Engineer: How does a binder hold a surface that mixes greasy side chains, charges of both signs and exposed backbone? Covering the polar groups strips away their water, which is costly unless they find new partners. That is the problem at this site on a Dabb family protein from the Bacteroidota/Chlorobiota group.

The target is: MGFSFLKQPLMLRHIVLFKFSDSSDKDEVAAHLKNLLDNLLDKIPELKGMEVGLNISTRPSAFDIVLTADFDDENGLNAYRVHPEHKKVLDYLEGKTEKSAVVDYFI

The starting design, a 75-residue minibinder, is: SLEARLAALKAKRPGLTNEAKARRQEILYLRRQGSSPAGDRRIVELLMEIERLVAERAATIKAISETEALIAASR

Computed backbone of the complex, before any changes:
């Protein structure tokens, strides 16, 4: 057994893809969502990183936006999920998304 | 002014985020090189630096919240 703290996961990475409903102005929604998500870095201490990408693919399988959020652990992710500032983002998205996909993994 | 203080705090926060991220990337790189005494010492140093950066970042976020509250109360 080596020193386990030297090889412990550094971060929990939370990746979410959204596809917006056809009734939404997808470019406007994507740009506004990116701004809201980027601003969370100033508001949620547990949110250790946030990168938001806007889709450029024309493939039928493409989603419209991806976020990559980093946390220390599951406790940090859970604090983020229930944070009032994150809830404001969810409120904005209500009725605007067709589907989402999520992957969480350790790095 | 309170608005100028808020802007300065918001300008400070991204650097703290990016510096901690860069150090995490260096740890990941060192782990891929395999275990060595020099590499392990460097990882410990990086972990300590990340702890300091995270604490500074948390304090900056708290100061942002406090400054926003003072601006709202002054309306």
């Amino acid at each position: 057994m080596g020193f386990s703290f030297l090889k412990q996961p550094l971060m929990l990475r939370h990746i979410v893809l959204f596809k917006f409903s056809d009734s939404s102005d997808k470019d406007e929604v994507a740009a506004h969502l990116k701004n809201l998500l980027d601003n969370l870095l100033d508001k949620i201490p547990e949110l250790k990183g946030m990168e938001v990408g806007l889709n450029i693919s024309t493939r039928p399988s493409a989603f419209d936006i991806v976020l990559t959020a980093d946390f220390d652990d599951e406790n940090g992710l859970n604090a983020y999920r229930v944070h009032p500032e994150h809830k404001k983002v969810l409120d904005y998205l209500e009725g605007k998304t067709e589907k989402s996909a999520v992957v969480d993994y350790f790095i | 002014s309170l608005e100028a203080r808020l802007a300065a705090l918001k300008a400070k926060r991204p650097g703290l985020t990016n510096e901690a991220k860069a150090r995490r990337q260096e740890i990941l790189y060192l782990r891929r090189q395999g275990s060595s005494p020099a590499g392990d010492r460097r990882i410990v140093e990086l972990l300590m630096e990340i702890e300091r950066l995270v604490a500074e970042r948390a304090a900056t976020i708290k100061a942002i919240s406090e400054t926003e509250a003072l601006i709202a109360a002054s309306r």

Analyst: The binder meets the site with two helices. All structures here are modeled, and the effects on binding are estimates that no experiment has tested. Each variant is compared with the parent, the best design up to that point.

Engineer: What does K21Q do in the binder's first helix?

Analyst: The predicted effect is positive. Lys21 only grazes the target's Glu51, whereas Gln21 hydrogen-bonds to the target's Asp70. The bond may help, as may removing a positive charge near the target's Lys48. This variant becomes the parent.

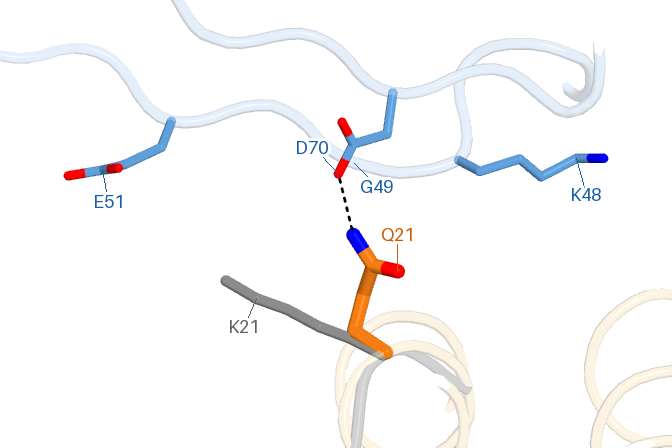
K21Q, with the old side chain in gray, the new one in orange and target residues Lys48, Gly49, Glu51 and Asp70 in blue. Only one of the repeated predictions is pictured each time, with dashes for its possible hydrogen bonds; some don't hold up in repeat predictions, and the text doesn't count them.

Engineer: And M48A, in the second helix?

Analyst: The ranking hardly moves. Neither methionine nor alanine keeps a lasting contact with the target, so trimming this side chain presumably takes nothing from the interface. The parent keeps Met48.

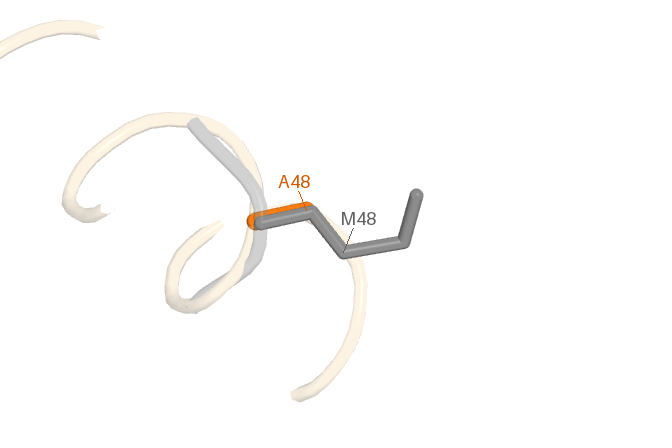
M48A, with no target residue near enough to be drawn.

Engineer: How does V54E fare, on the same helix?

Analyst: It ranks higher. Val54 scarcely reaches the target's Lys48, while the longer, negatively charged Glu54 lies against it and forms a salt bridge. The binder's Arg24 also gains contact with Lys48 and a salt bridge to the target's Asp72. The binder's Arg57 settles against the target's Pro45 but loses a hydrogen bond to the backbone of Leu41. Pairing the lysine probably helps, though the surrounding adjustments may contribute. The parent now carries K21Q/V54E.

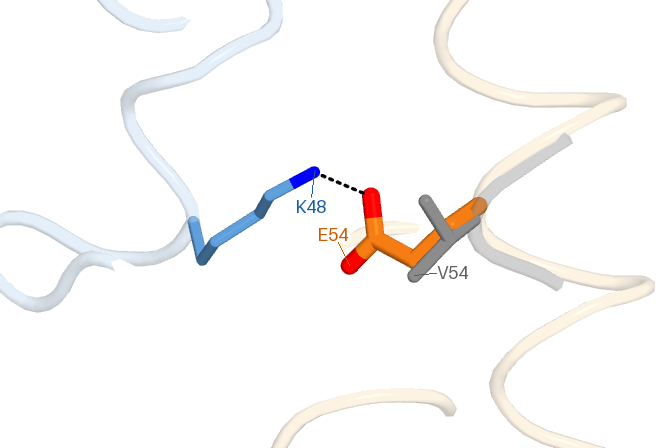
V54E beside the target's Lys48.

Engineer: What about R13F, in the first helix?

Analyst: The predicted effect is strongly negative. Arg13 rests on the target's Leu41, hydrogen-bonds to its backbone and forms a salt bridge with Asp42. Phenylalanine can make neither polar interaction and finds no stable contact. Other contacts go too, including the bridge from the binder's Arg24 to the target's Asp72, which suggests that Arg13 helps position the wider interface. It stays.

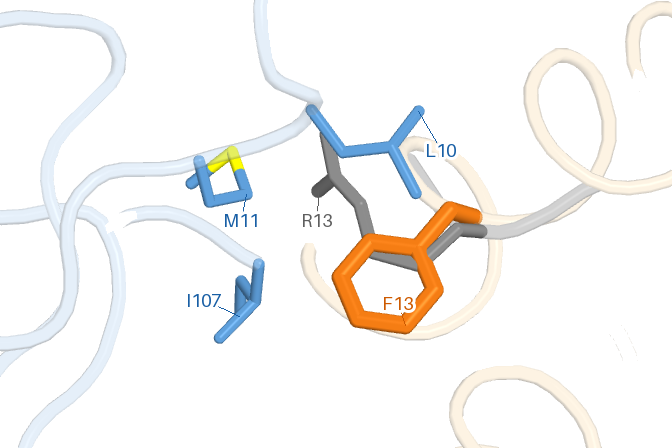
R13F with target residues Leu10, Met11 and Ile107, the old binder superimposed on the new pose.

Engineer: And K10F, a turn earlier on that helix?

Analyst: It comes out about even. Lys10 just brushes the target's Asp42, and Phe10 makes fuller contact with it. A nonpolar ring has little to offer a carboxylate, which may be why the contact brings no gain. The substitution is not kept.

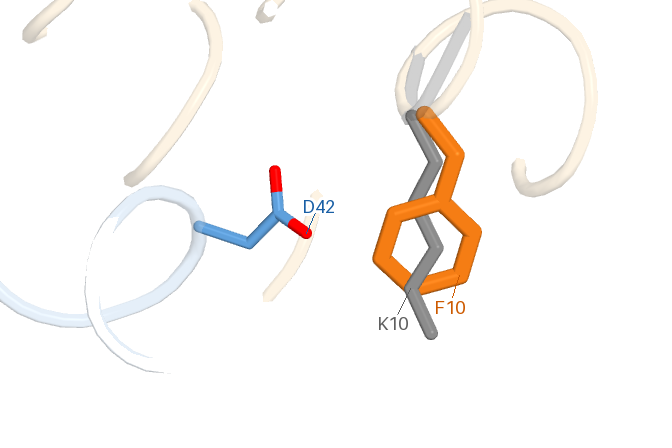
K10F next to the target's Asp42.

Engineer: What happens with R31Y, toward the other end of the first helix?

Analyst: That variant ranks far lower. Arg31 hydrogen-bonds to the target's backbone at Leu6 and Gln8 and lies against Lys7. With tyrosine, the binder has no reliable predicted placement. Arginine's guanidinium group can donate hydrogen bonds to several carbonyls at once, a role that a single hydroxyl on a rigid ring probably cannot fill. Arg31 remains.

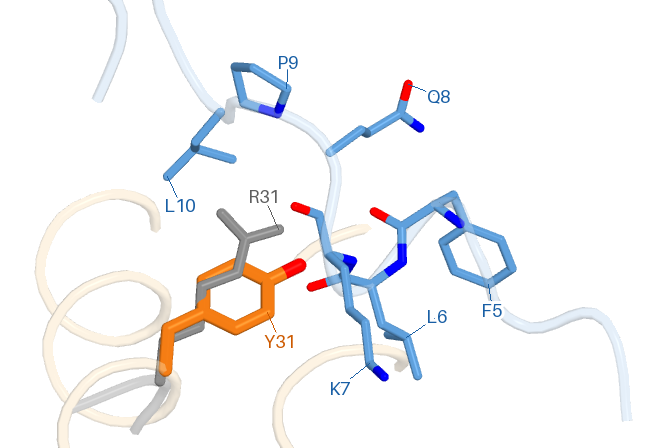
R31Y overlaid on the earlier design's pose, with target residues Phe5 through Leu10.

Engineer: How about I27T, also in the first helix?

Analyst: The predicted effect is neutral. The smaller, more polar threonine still touches the target's Leu10, so the full bulk of isoleucine seems unnecessary. The binder's Arg24 comes close to the like-charged Lys48 of the target, with no evident net cost. The parent retains Ile27.

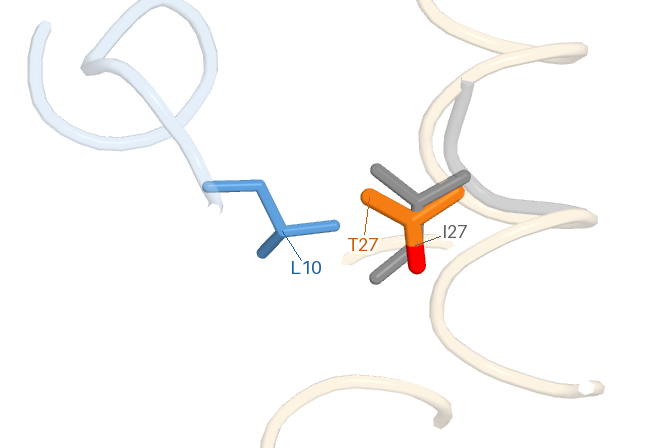
I27T against the target's Leu10.

Engineer: What does I61Y do in the second helix?

Analyst: It has a large negative predicted effect. Ile61 fits against the target's Asp42, Lys43 and Pro45. Tyr61 keeps the proline contact and hydrogen-bonds to the backbone of Asp42, but gives up the other packing. Meanwhile the binder's Arg13 loses its hold on the target's Leu41 and its salt bridge with Asp42, instead touching that aspartate and bonding to its backbone. The binder's Thr17 now meets Leu41. The bulky ring appears to force a rearrangement that the new contacts do not repay, and Ile61 stays.

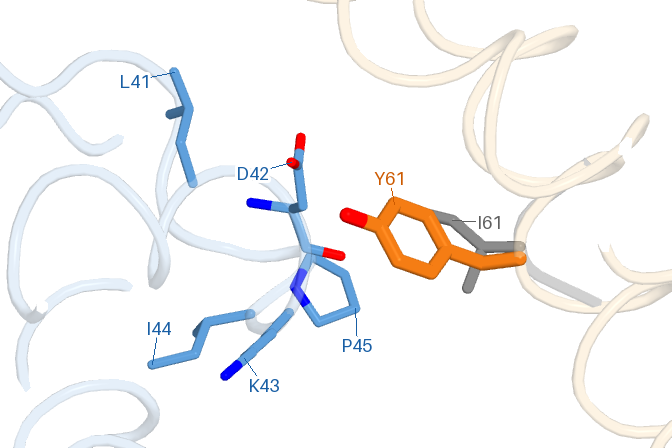
I61Y with target residues Leu41 through Pro45, the old binder superimposed on the new pose.

Engineer: And V44R, earlier in that helix?

Analyst: It ranks level with the parent. Arginine leans on the target's Phe5 as valine does, plausibly through the hydrocarbon part of its side chain. The binder's Arg31 loses contact with the target's Lys7 but keeps its backbone hydrogen bonds. Val44 is retained.

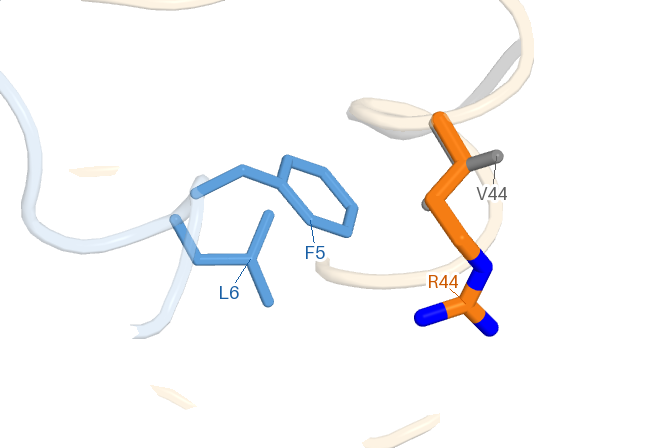
V44R near the target's Phe5 and Leu6.

Engineer: What follows from R24A, in the first helix?

Analyst: The design ranks much lower. Arg24 stretches across the target's Leu10, Met11 and Lys48 and pairs with Asp72. The alanine variant yields no trustworthy model of the complex. A methyl group offers neither the reach nor the charge, and either loss could be responsible. The parent is unchanged.

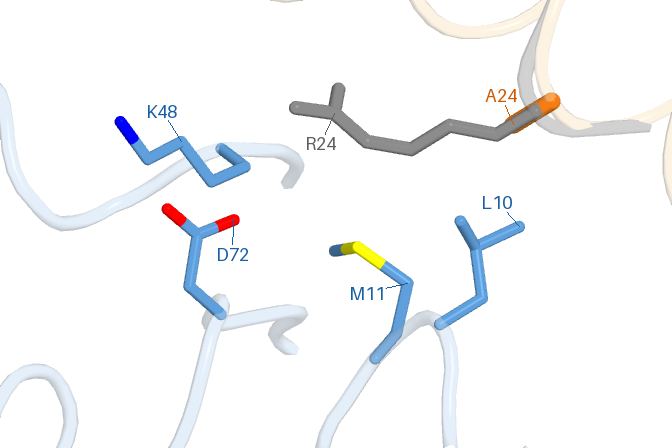
R24A overlaid on the earlier design's pose, with target residues Leu10, Met11, Lys48 and Asp72.

Engineer: Where does R57Y, in the second helix, rank?

Analyst: Far lower than the parent. Although it sits near the positive charge of the target's Lys48, Arg57 hydrogen-bonds to the target's backbone at Pro45 and Leu47 and rests on the proline. With tyrosine, the binder cannot be placed with confidence. The likely loss is that hold on the loop's backbone, and Arg57 is kept.

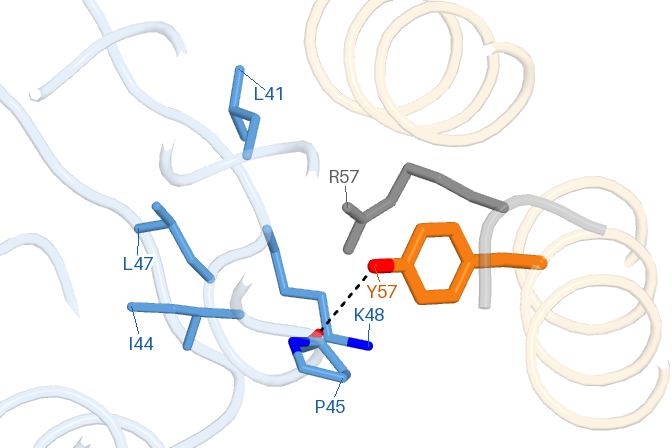
R57Y among target residues Leu41, Ile44, Pro45, Leu47 and Lys48.

Engineer: And the substitution next door, A58E?

Analyst: There is no appreciable predicted change. Ala58 skims the target's Pro45, while Glu58 forms a salt bridge with the target's Lys48, and the binder's Arg24 loses contact with that lysine. Since the binder's Glu54 already pairs with Lys48, a second acid may be redundant. Ala58 stays.

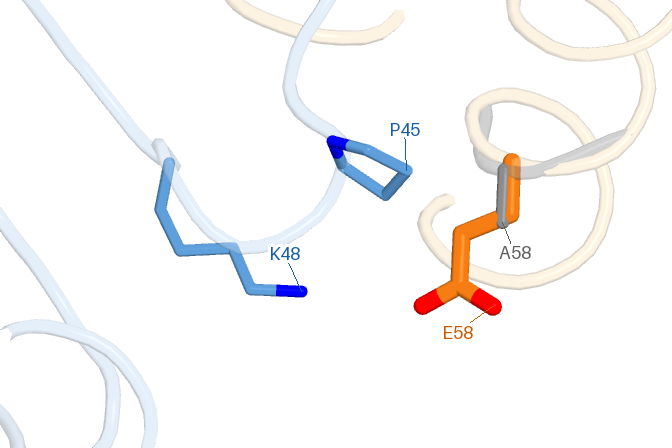
A58E with the target's Pro45 and Lys48.

Engineer: What does R57H do?

Analyst: Its predicted effect is sharply negative. His57 still touches the target's Pro45, but it bonds to the backbone of Leu41 in place of Pro45 and Leu47. Elsewhere the binder's Arg31 gains contact with the target's Leu10, while its Arg24 comes away from Leu10 and Lys48, and its Glu54 approaches the target's like-charged Asp72. Histidine seems too short to reproduce arginine's bonds to the loop, and the variant is dropped.

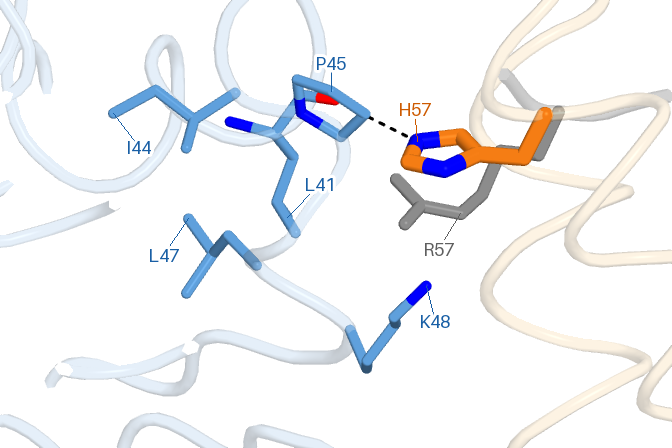
R57H with target residues Leu41, Ile44, Pro45, Leu47 and Lys48.

Engineer: Back in the first helix, how does R24L compare?

Analyst: It ranks far lower. The binder adopts a different pose, with Leu24 against the target's Ala31 and Leu54 instead of the patch around Met11 and Asp72. Taken with the alanine result, this suggests that nonpolar bulk is not enough here, and that arginine's length and charged tip help set the binder's orientation. Arg24 remains.

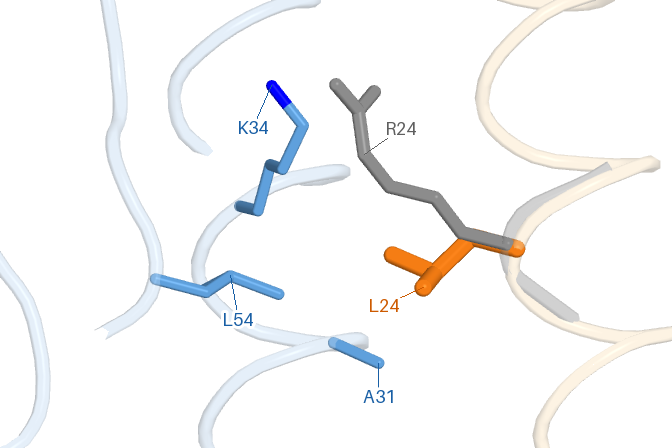
R24L with target residues Ala31, Lys34 and Leu54, the old binder superimposed on the new pose.

Engineer: What about I43L, in the second helix?

Analyst: The result is roughly a tie. Ile43 contacts the target's Leu6, whereas Leu43 turns to Phe5, which the binder's Val44 then no longer touches. The nonpolar contacts seem to be reshuffled at little cost, and the parent stands.

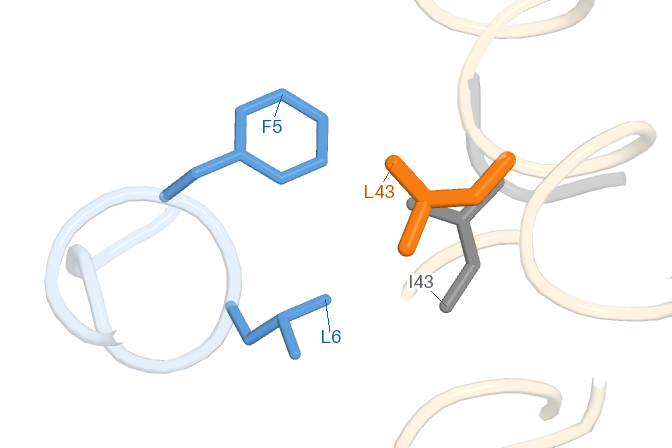
I43L beside the target's Phe5 and Leu6.

Engineer: And I43V?

Analyst: It ranks about the same as the parent. Valine is one carbon smaller than isoleucine but preserves the contact with the target's Leu6. This position apparently accepts several aliphatic shapes. Ile43 is carried on.

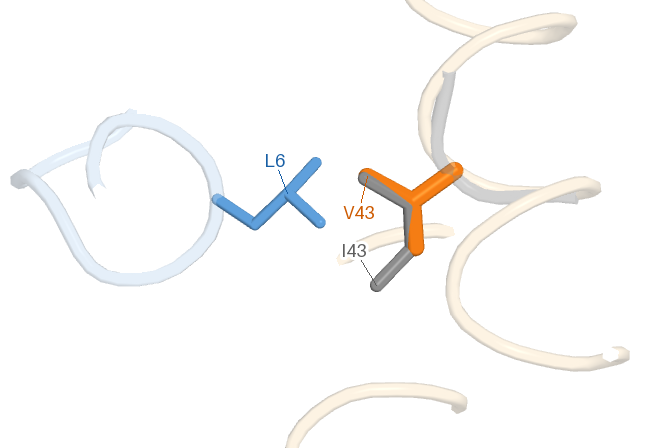
I43V against the target's Leu6.

Engineer: How does R57M fare?

Analyst: The predicted effect is large and negative, and the modeled complex has no dependable arrangement. Methionine is long and flexible, but its side chain cannot donate hydrogen bonds to the target's Pro45 and Leu47. Together with tyrosine and histidine, it points to a need for both reach and multiple donors. Arg57 stays.

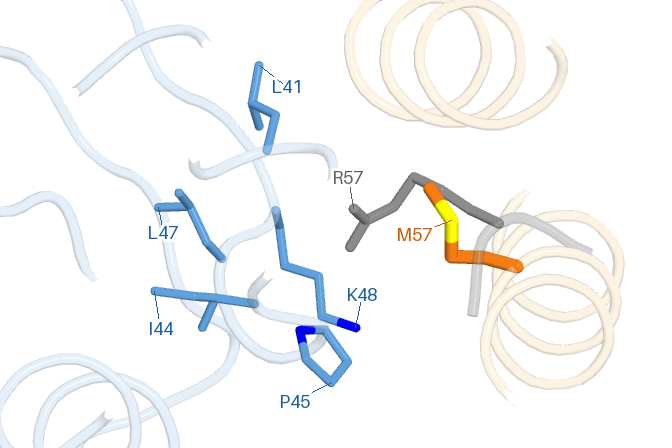
R57M amid target residues Leu41, Ile44, Pro45, Leu47 and Lys48.

Engineer: What does Q21M do in the first helix?

Analyst: It leaves the ranking essentially unchanged. Met21 trades the hydrogen bond to the target's Asp70 for packing against its Met11 and Lys48, while the binder's Arg24 loses contact with that lysine. The bond therefore looks replaceable. Packing may compensate, or glutamine and methionine may both benefit from lacking the original lysine's charge. The parent keeps Gln21.

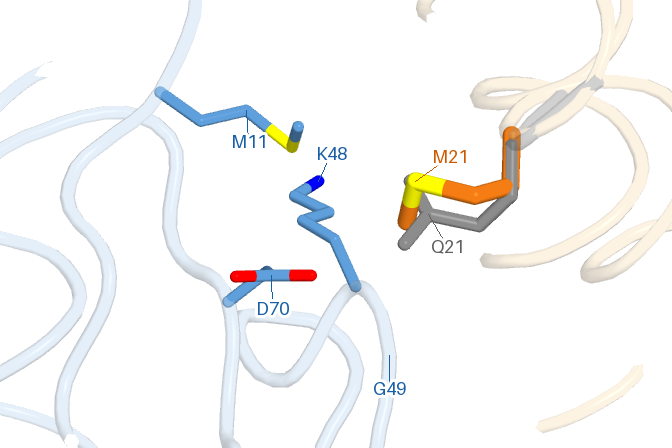
Q21M with target residues Met11, Lys48, Gly49 and Asp70.

Engineer: Which design ranks highest overall?

Analyst: K21Q/V54E, which ranks far higher than the starting design and has a confidently predicted interface.

Its sequence is: SLEARLAALKAKRPGLTNEAQARRQEILYLRRQGSSPAGDRRIVELLMEIERLEAERAATIKAISETEALIAASR

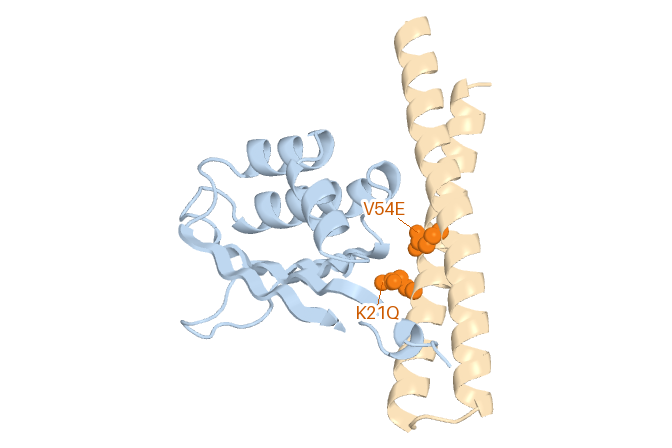
The whole final complex, with the target in pale blue, the binder in pale orange and the K21Q/V54E side chains as orange spheres.

Engineer: So what does this target want from a binder?

Analyst: The predictions favor four binder arginines, apparently for their reach and hydrogen-bonding tips. Arg13 engages the target's Leu41 backbone and Asp42, Arg24 crosses Leu10 and Met11 and pairs with Asp72, Arg31 holds the backbone of Leu6 and Gln8, and Arg57 holds that of Pro45 and Leu47. They also favor an acid at binder position 54, facing the target's Lys48, and an uncharged glutamine or methionine at position 21.

Binder positions 27, 43 and 44 cover the target's Leu10, Leu6 and Phe5, and tolerate side chains that maintain some packing. At position 61, compact isoleucine is strongly preferred to tyrosine. Extra contacts from positions 10 and 58 bring no predicted gain. On these predictions, the things to avoid are replacing any of the four arginines and putting a bulky ring at position 61, even when the substitution offers a new hydrogen bond.